Researcher: The target is the Streptomyces REase associating with pPIWI RE domain-containing protein, possibly just one domain of it.

Target sequence: MAVRRQLDLHITKNGTTWRVDVKTWADPQGIAEQMRADPEGCSGLTVVIPEHLRGYTAVLNRVLGPFGARVITDLDLIAEVRAA

Starting binder: LSLIEYNDEYIRYLISRLAPPGVTIRFRFGPFVIFLLASPRGGVVLYVEGGTEEEAEREEERLREAFELA

Modeller: None of these binders has been made or assayed, so every structure and binding effect is a prediction.

Researcher: What does P21E/T24V do, at the end of the binder's first helix and in its first strand?

Modeller: The modelled interaction gets stronger. P21 only grazes target K13, whereas E21 forms salt bridges with target K13 and R82 and rests against V81. Position 24 keeps its backbone hydrogen bond to target T12. An acid between two basic residues is a plausible reason, though neither substitution is isolated. Both carry forward as the reference.

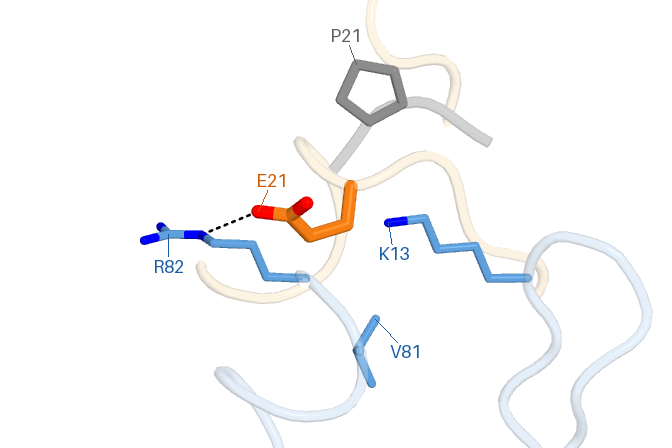
Binder substitution P21E, with the old side chain in gray, the new one in orange, and target K13, V81 and R82 in blue. Here and below, any dashes link polar atoms that lie close in one sampled model; some don't hold up in repeat predictions, and the text doesn't count them.

Researcher: And F29E, further along that strand?

Modeller: It is favored by the calculation and joins the reference. Neither side chain has a lasting contact with the target, so the contacts do not explain the gain.

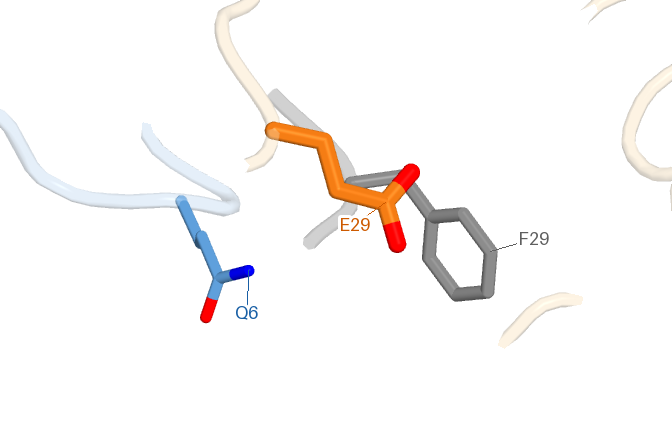
Binder substitution F29E, with target Q6.

Researcher: What about L14Y/V23K, in the first helix and first strand?

Modeller: The pair is heavily disfavored, and the reference stands. Binder L14 lightly touches target V22 and D74, and V23 sits against target I11, but the variant cannot be placed reliably. Extra bulk or a charge may suit this largely nonpolar surface poorly; either substitution could be responsible.

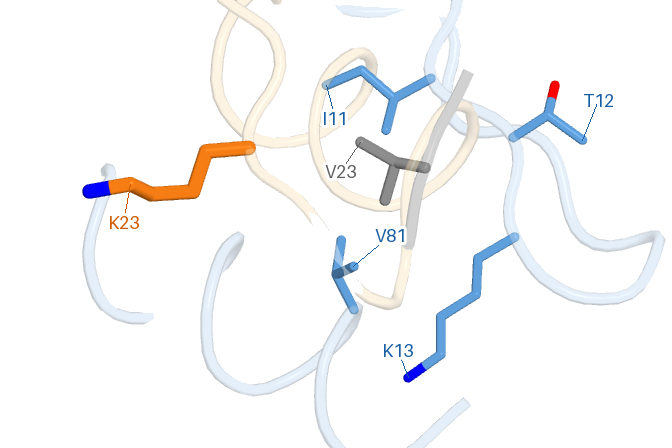
Binder substitution V23K, overlaid on the earlier pose, with target I11, T12, K13 and V81.

Researcher: How does E5Y/P31S fare, in the first helix and a loop?

Modeller: The modelled interaction is about the same, so neither is kept. Binder E5 brushes target T24, while Y5 hydrogen-bonds to it through backbone and leans on target R4, for no net benefit. Position 31 has no stable contact either way.

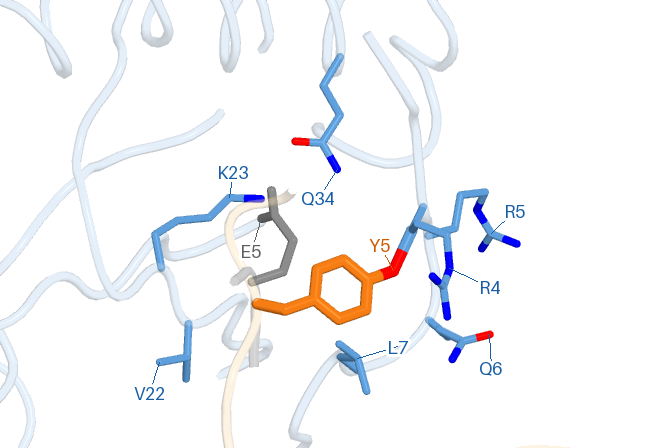
Binder substitution E5Y, with target residues including R4, R5, Q6 and L7.

Researcher: What happens with N7E in the first helix?

Modeller: The calculation has no real preference, and the reference stays. Binder N7 has no steady partner, whereas E7 lies against target R5. The pose shifts, and binder E29 forms a salt bridge with that arginine too. Such charge pairs may only repay the cost of displacing water.

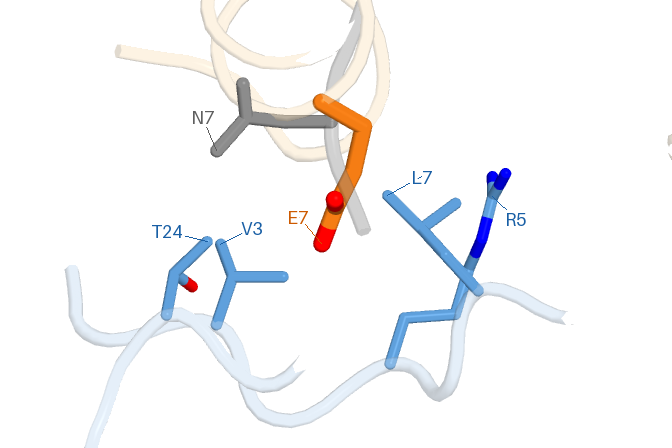
Binder substitution N7E, with target V3, R5, L7 and T24.

Researcher: And N7R/D8N, in the same stretch of helix?

Modeller: This makes the modelled interaction stronger and becomes the reference. Unlike the asparagine, R7 reaches target L7, while position 8 still has no steady contact. The binder shifts, bringing its Y10, Y13 and L14 onto target L7, I78 and I11, respectively. Its Y10, E21 and I25 give up contacts with target T24, V81 and L9. Better seating of the helix on nonpolar residues may explain the gain, though this variant cannot divide the credit.

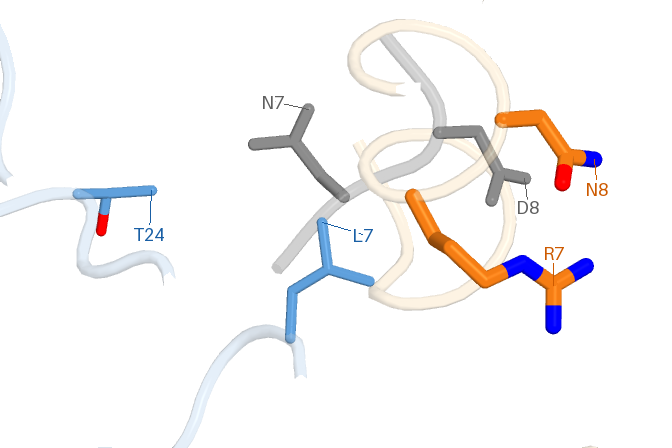
Binder substitutions N7R/D8N, with target L7 and T24.

Researcher: What does F27L do in the first strand?

Modeller: The modelled interaction gets much weaker, so F27 stays. Leucine still meets target L9, but the helix loses its new contacts with target L7, I78 and I11, even as binder E21 gains contacts with target V81 and R82. The larger, flat ring may be needed to support the helix's position.

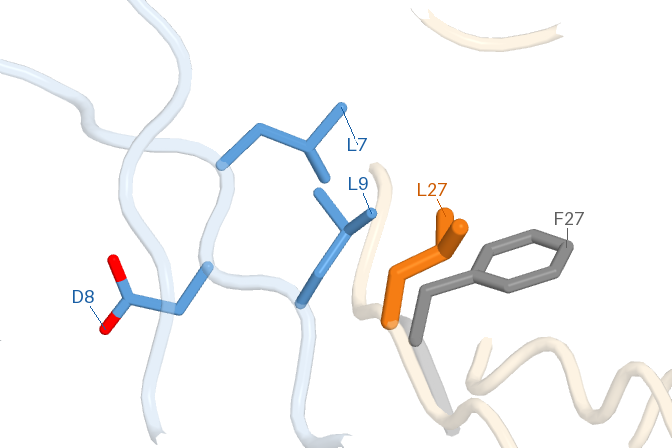
Binder substitution F27L, with target L7, D8 and L9.

Researcher: What about Y10R, in the middle of the first helix?

Modeller: The calculation disfavors it, and it is dropped. Binder Y10 lies against target L7, V22 and D74 and hydrogen-bonds to D74. Arginine keeps V22 and forms a salt bridge with D74, but loses L7. Binder L14 also leaves target I11, and binder R17 loses its backbone hydrogen bond to target R82. Tyrosine seems to suit this mixed patch by offering both a ring and a polar tip.

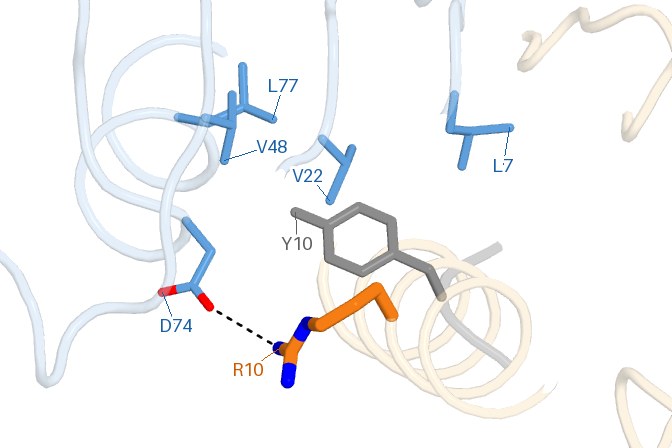
Binder substitution Y10R, with target L7, V22, V48, D74 and L77.

Researcher: And I25V in the first strand?

Modeller: It weakens the modelled interaction, so I25 is retained. Isoleucine only skims target H10, and valine skims target H10 and I11, which explains little. The missing methyl group might matter for packing within the binder.

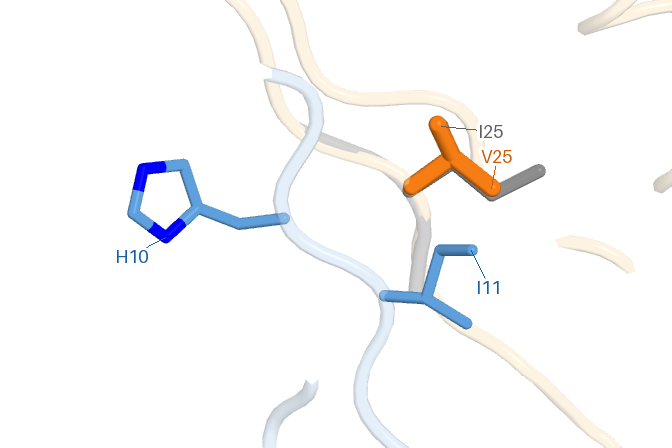
Binder substitution I25V, with target H10 and I11.

Researcher: What if they are combined as Y10R/I25V?

Modeller: The combination is also disfavored against the reference. Binder V25 now settles on target I11, but R10 keeps only target V22 of the tyrosine's partners. The added strand contact apparently cannot make up for what the helix loses.

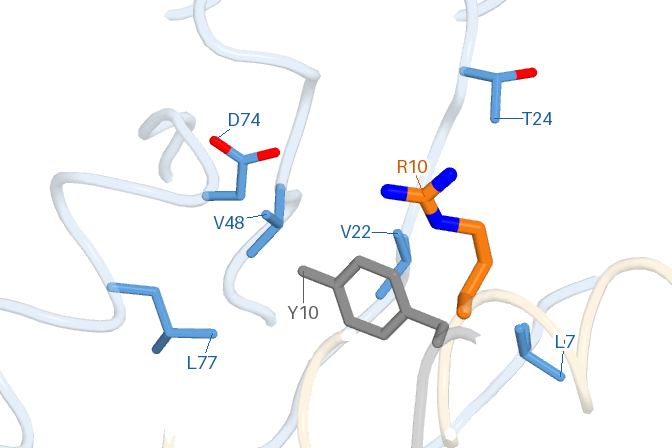
Binder substitution Y10R from Y10R/I25V, with target L7, V22, T24 and D74 among those drawn.

Researcher: How about I11L in the binder's first helix?

Modeller: The modelled interaction gets weaker, and isoleucine stays. Both isomers touch target L9, but with leucine, binder L14 and R17 lose their links to target I11 and R82. Side-chain branching seems to matter here as well as hydrophobicity.

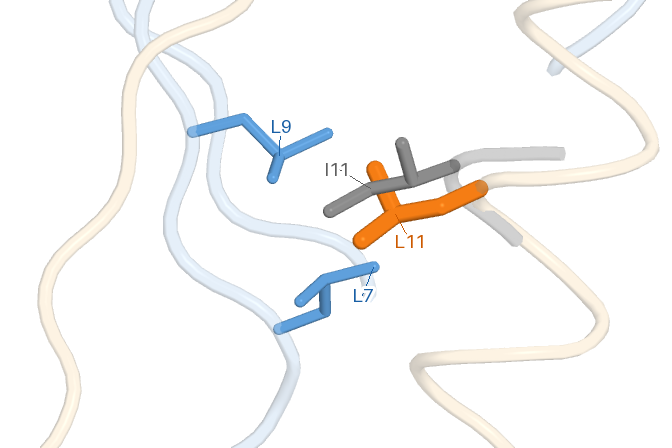
Binder substitution I11L, with target L7 and L9.

Researcher: What does Y10R/Y13R do, on neighboring turns of that helix?

Modeller: It is strongly disfavored by the calculation and set aside. In a shifted pose, R10 pairs with target D74 and touches P50, leaving L7 and V22. Binder Y13 covers target I78, but R13 finds no stable partner. Since the drop exceeds that of Y10R alone, the ring at position 13 probably contributes.

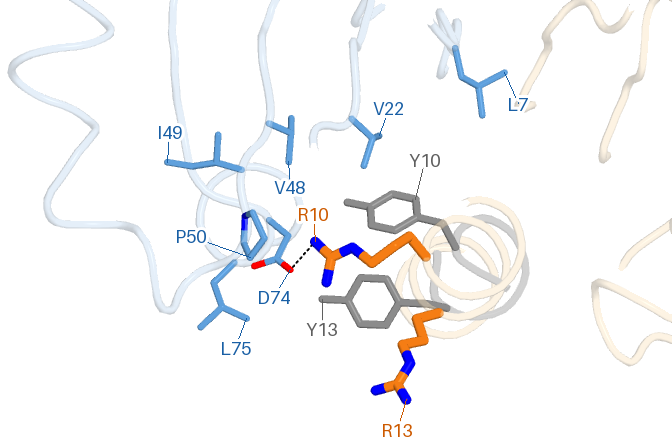
Binder substitutions Y10R/Y13R, with target residues including L7, V22, P50 and D74.

Researcher: And Y10R/G51P, which includes a binder loop position?

Modeller: The modelled interaction is weaker than the reference's. R10 makes a salt bridge to target D74 without the tyrosine's packing, and position 51 has no steady target contact before or after. The result resembles Y10R alone.

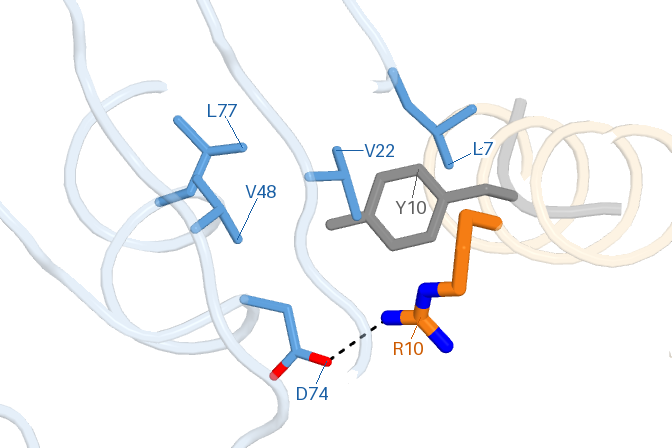
Binder substitution Y10R from Y10R/G51P, with target L7, V22, V48, D74 and L77.

Researcher: What comes of Y10R/F27L, changing helix and strand together?

Modeller: The calculation disfavors it by a wide margin. L27 still touches target L9, and R10 contacts target V22, P50 and D74 but not L7. Binder L14 and R17 again lose their links to target I11 and R82. The large loss is in line with F27L alone, and the reference is unchanged.

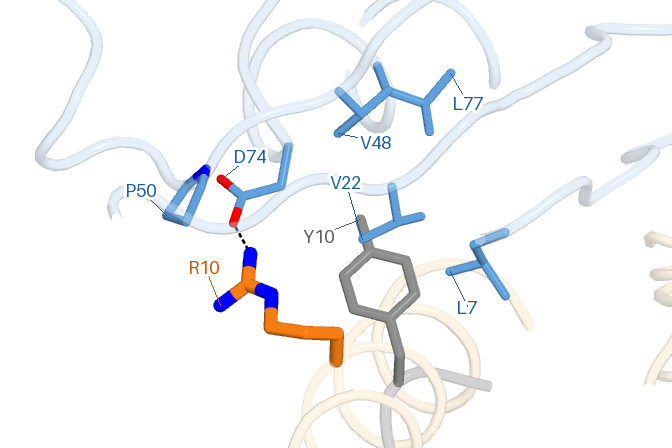
Binder substitution Y10R from Y10R/F27L, with target residues including L7, V22, P50 and D74.

Researcher: What about L46V in the binder's third strand?

Modeller: The modelled interaction hardly changes, and L46 stays. Neither residue engages the target, which fits a neutral result.

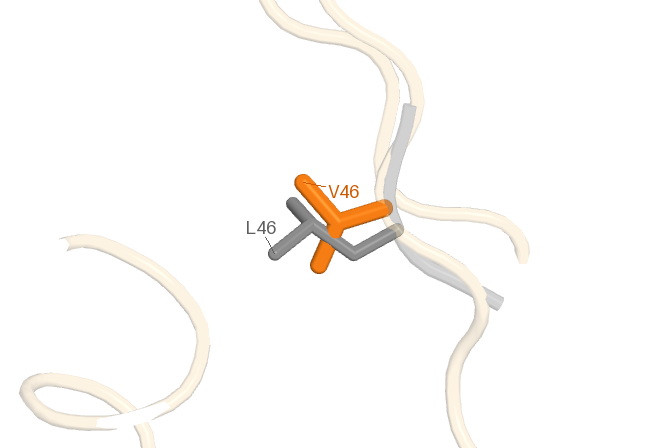
Binder substitution L46V, with no target residue near enough to draw.

Researcher: And R7A, back in the first helix?

Modeller: The modelled interaction becomes far weaker, so R7 remains. Alanine loses the contact with target L7. Binder Y10 moves from target L7 toward T24 and P50, while binder Y6 and Y13 release target T24 and I78. This single substitution shows that R7 matters to the prediction, perhaps because its long hydrocarbon stem lies on the leucine and steadies the helix.

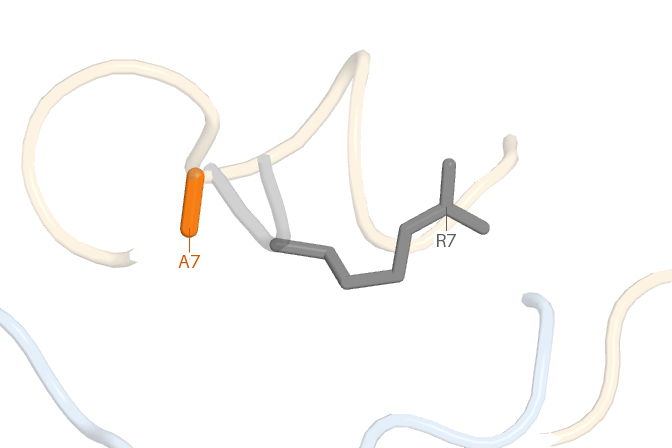
Binder substitution R7A, with the old binder overlaid on the new pose and no target residue near enough to draw.

Researcher: How does E21D/I25V do, at the helix end and in the first strand?

Modeller: It is disfavored and not carried forward. D21 keeps the salt bridge to target K13 and adds one to R82, but binder Y10 loses its hydrogen bond to target D74, and V23 leaves target I11. Because I25V is disfavored alone, the shorter acid cannot be singled out.

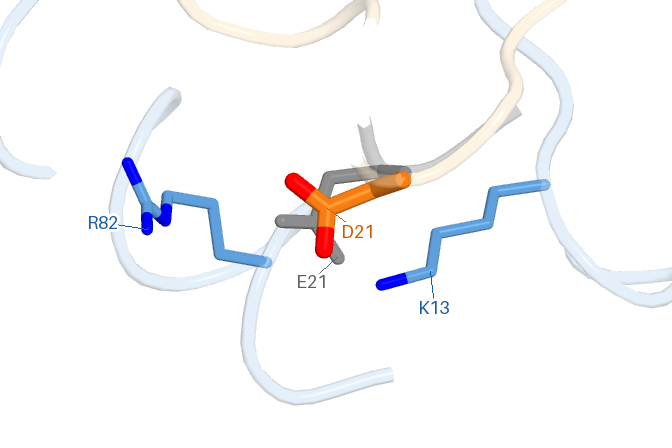
Binder substitution E21D, with target K13 and R82.

Researcher: What does R26L do in the first strand?

Modeller: It gives a weaker modelled interaction, so R26 is kept. The backbone pairing with target H10 survives, but arginine's additional hydrogen bond and packing with that histidine disappear. Binder Y10 and L14 also come off target L7 and I11. Leucine presumably lacks the reach and polar end this site rewards.

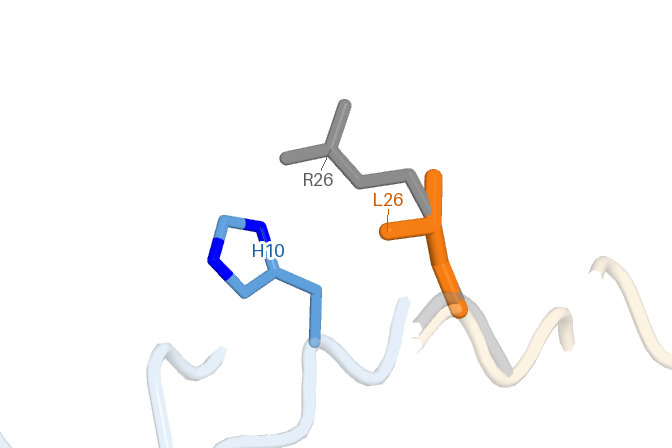
Binder substitution R26L, with target H10.

Researcher: And Y10R/V48A, in the binder's first helix and third strand?

Modeller: The calculation disfavors the pair. Binder position 48 has no lasting target contact with either side chain. R10 holds target V22 and D74 but loses L7, much as it does alone.

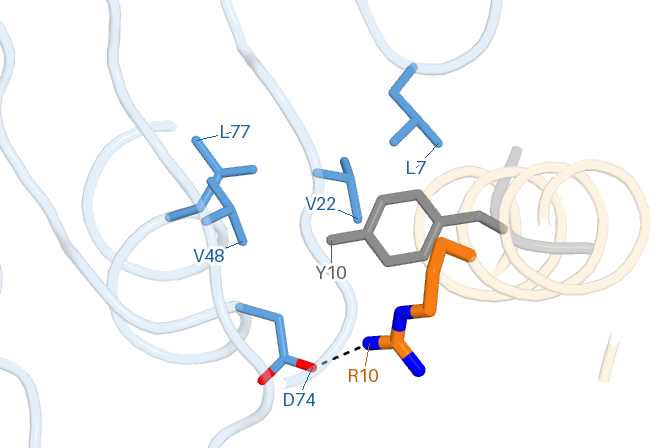
Binder substitution Y10R from Y10R/V48A, with target L7, V22, V48, D74 and L77.

Researcher: Which design comes out best overall?

Modeller: The one carrying N7R/D8N/P21E/T24V/F29E, whose modelled interaction is far stronger than the starting binder's, with a confidently predicted interface.

Final binder: LSLIEYRNEYIRYLISRLAPEGVVIRFREGPFVIFLLASPRGGVVLYVEGGTEEEAEREEERLREAFELA

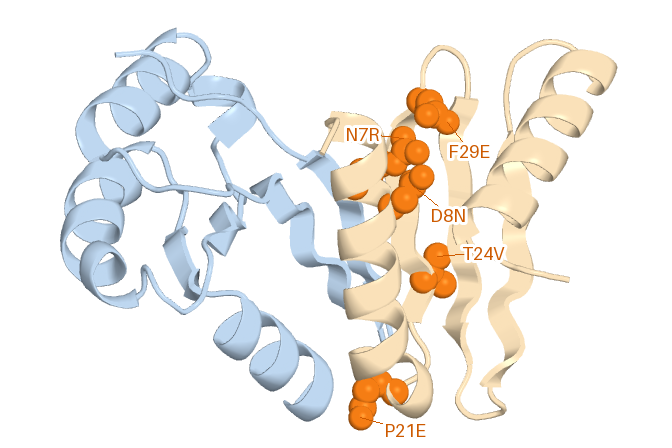
The whole final complex, with the target pale blue, the binder pale orange, and side chains that differ from the start as orange spheres.

Researcher: What does this target want from a binder?

Modeller: The predictions favor a helix lying across the target's nonpolar surface, beside a strand whose backbone at positions 24 and 26 pairs with target T12 and H10.

Along the helix, they favor a long arginine at 7 against target L7, tyrosine at 10 spanning target L7, V22 and D74, isoleucine at 11 on target L9, and probably a ring at 13 over target I78. Nonpolar binder L14, L18 and V23 cover target I11, I78 and V81, and an acid at 21 faces target K13 and R82, though these individual contributions are not isolated. Along the strand, the preferences are isoleucine at 25, arginine at 26 for target H10, and phenylalanine at 27 for target L9.

The predictions argue against cutting R7 back to alanine, shrinking I25 or F27, introducing L14Y/V23K together, or trading the Y10 ring for a salt bridge. Even conservative substitutions that keep their own contact can weaken the modelled interaction, often with contacts lost elsewhere along the helix.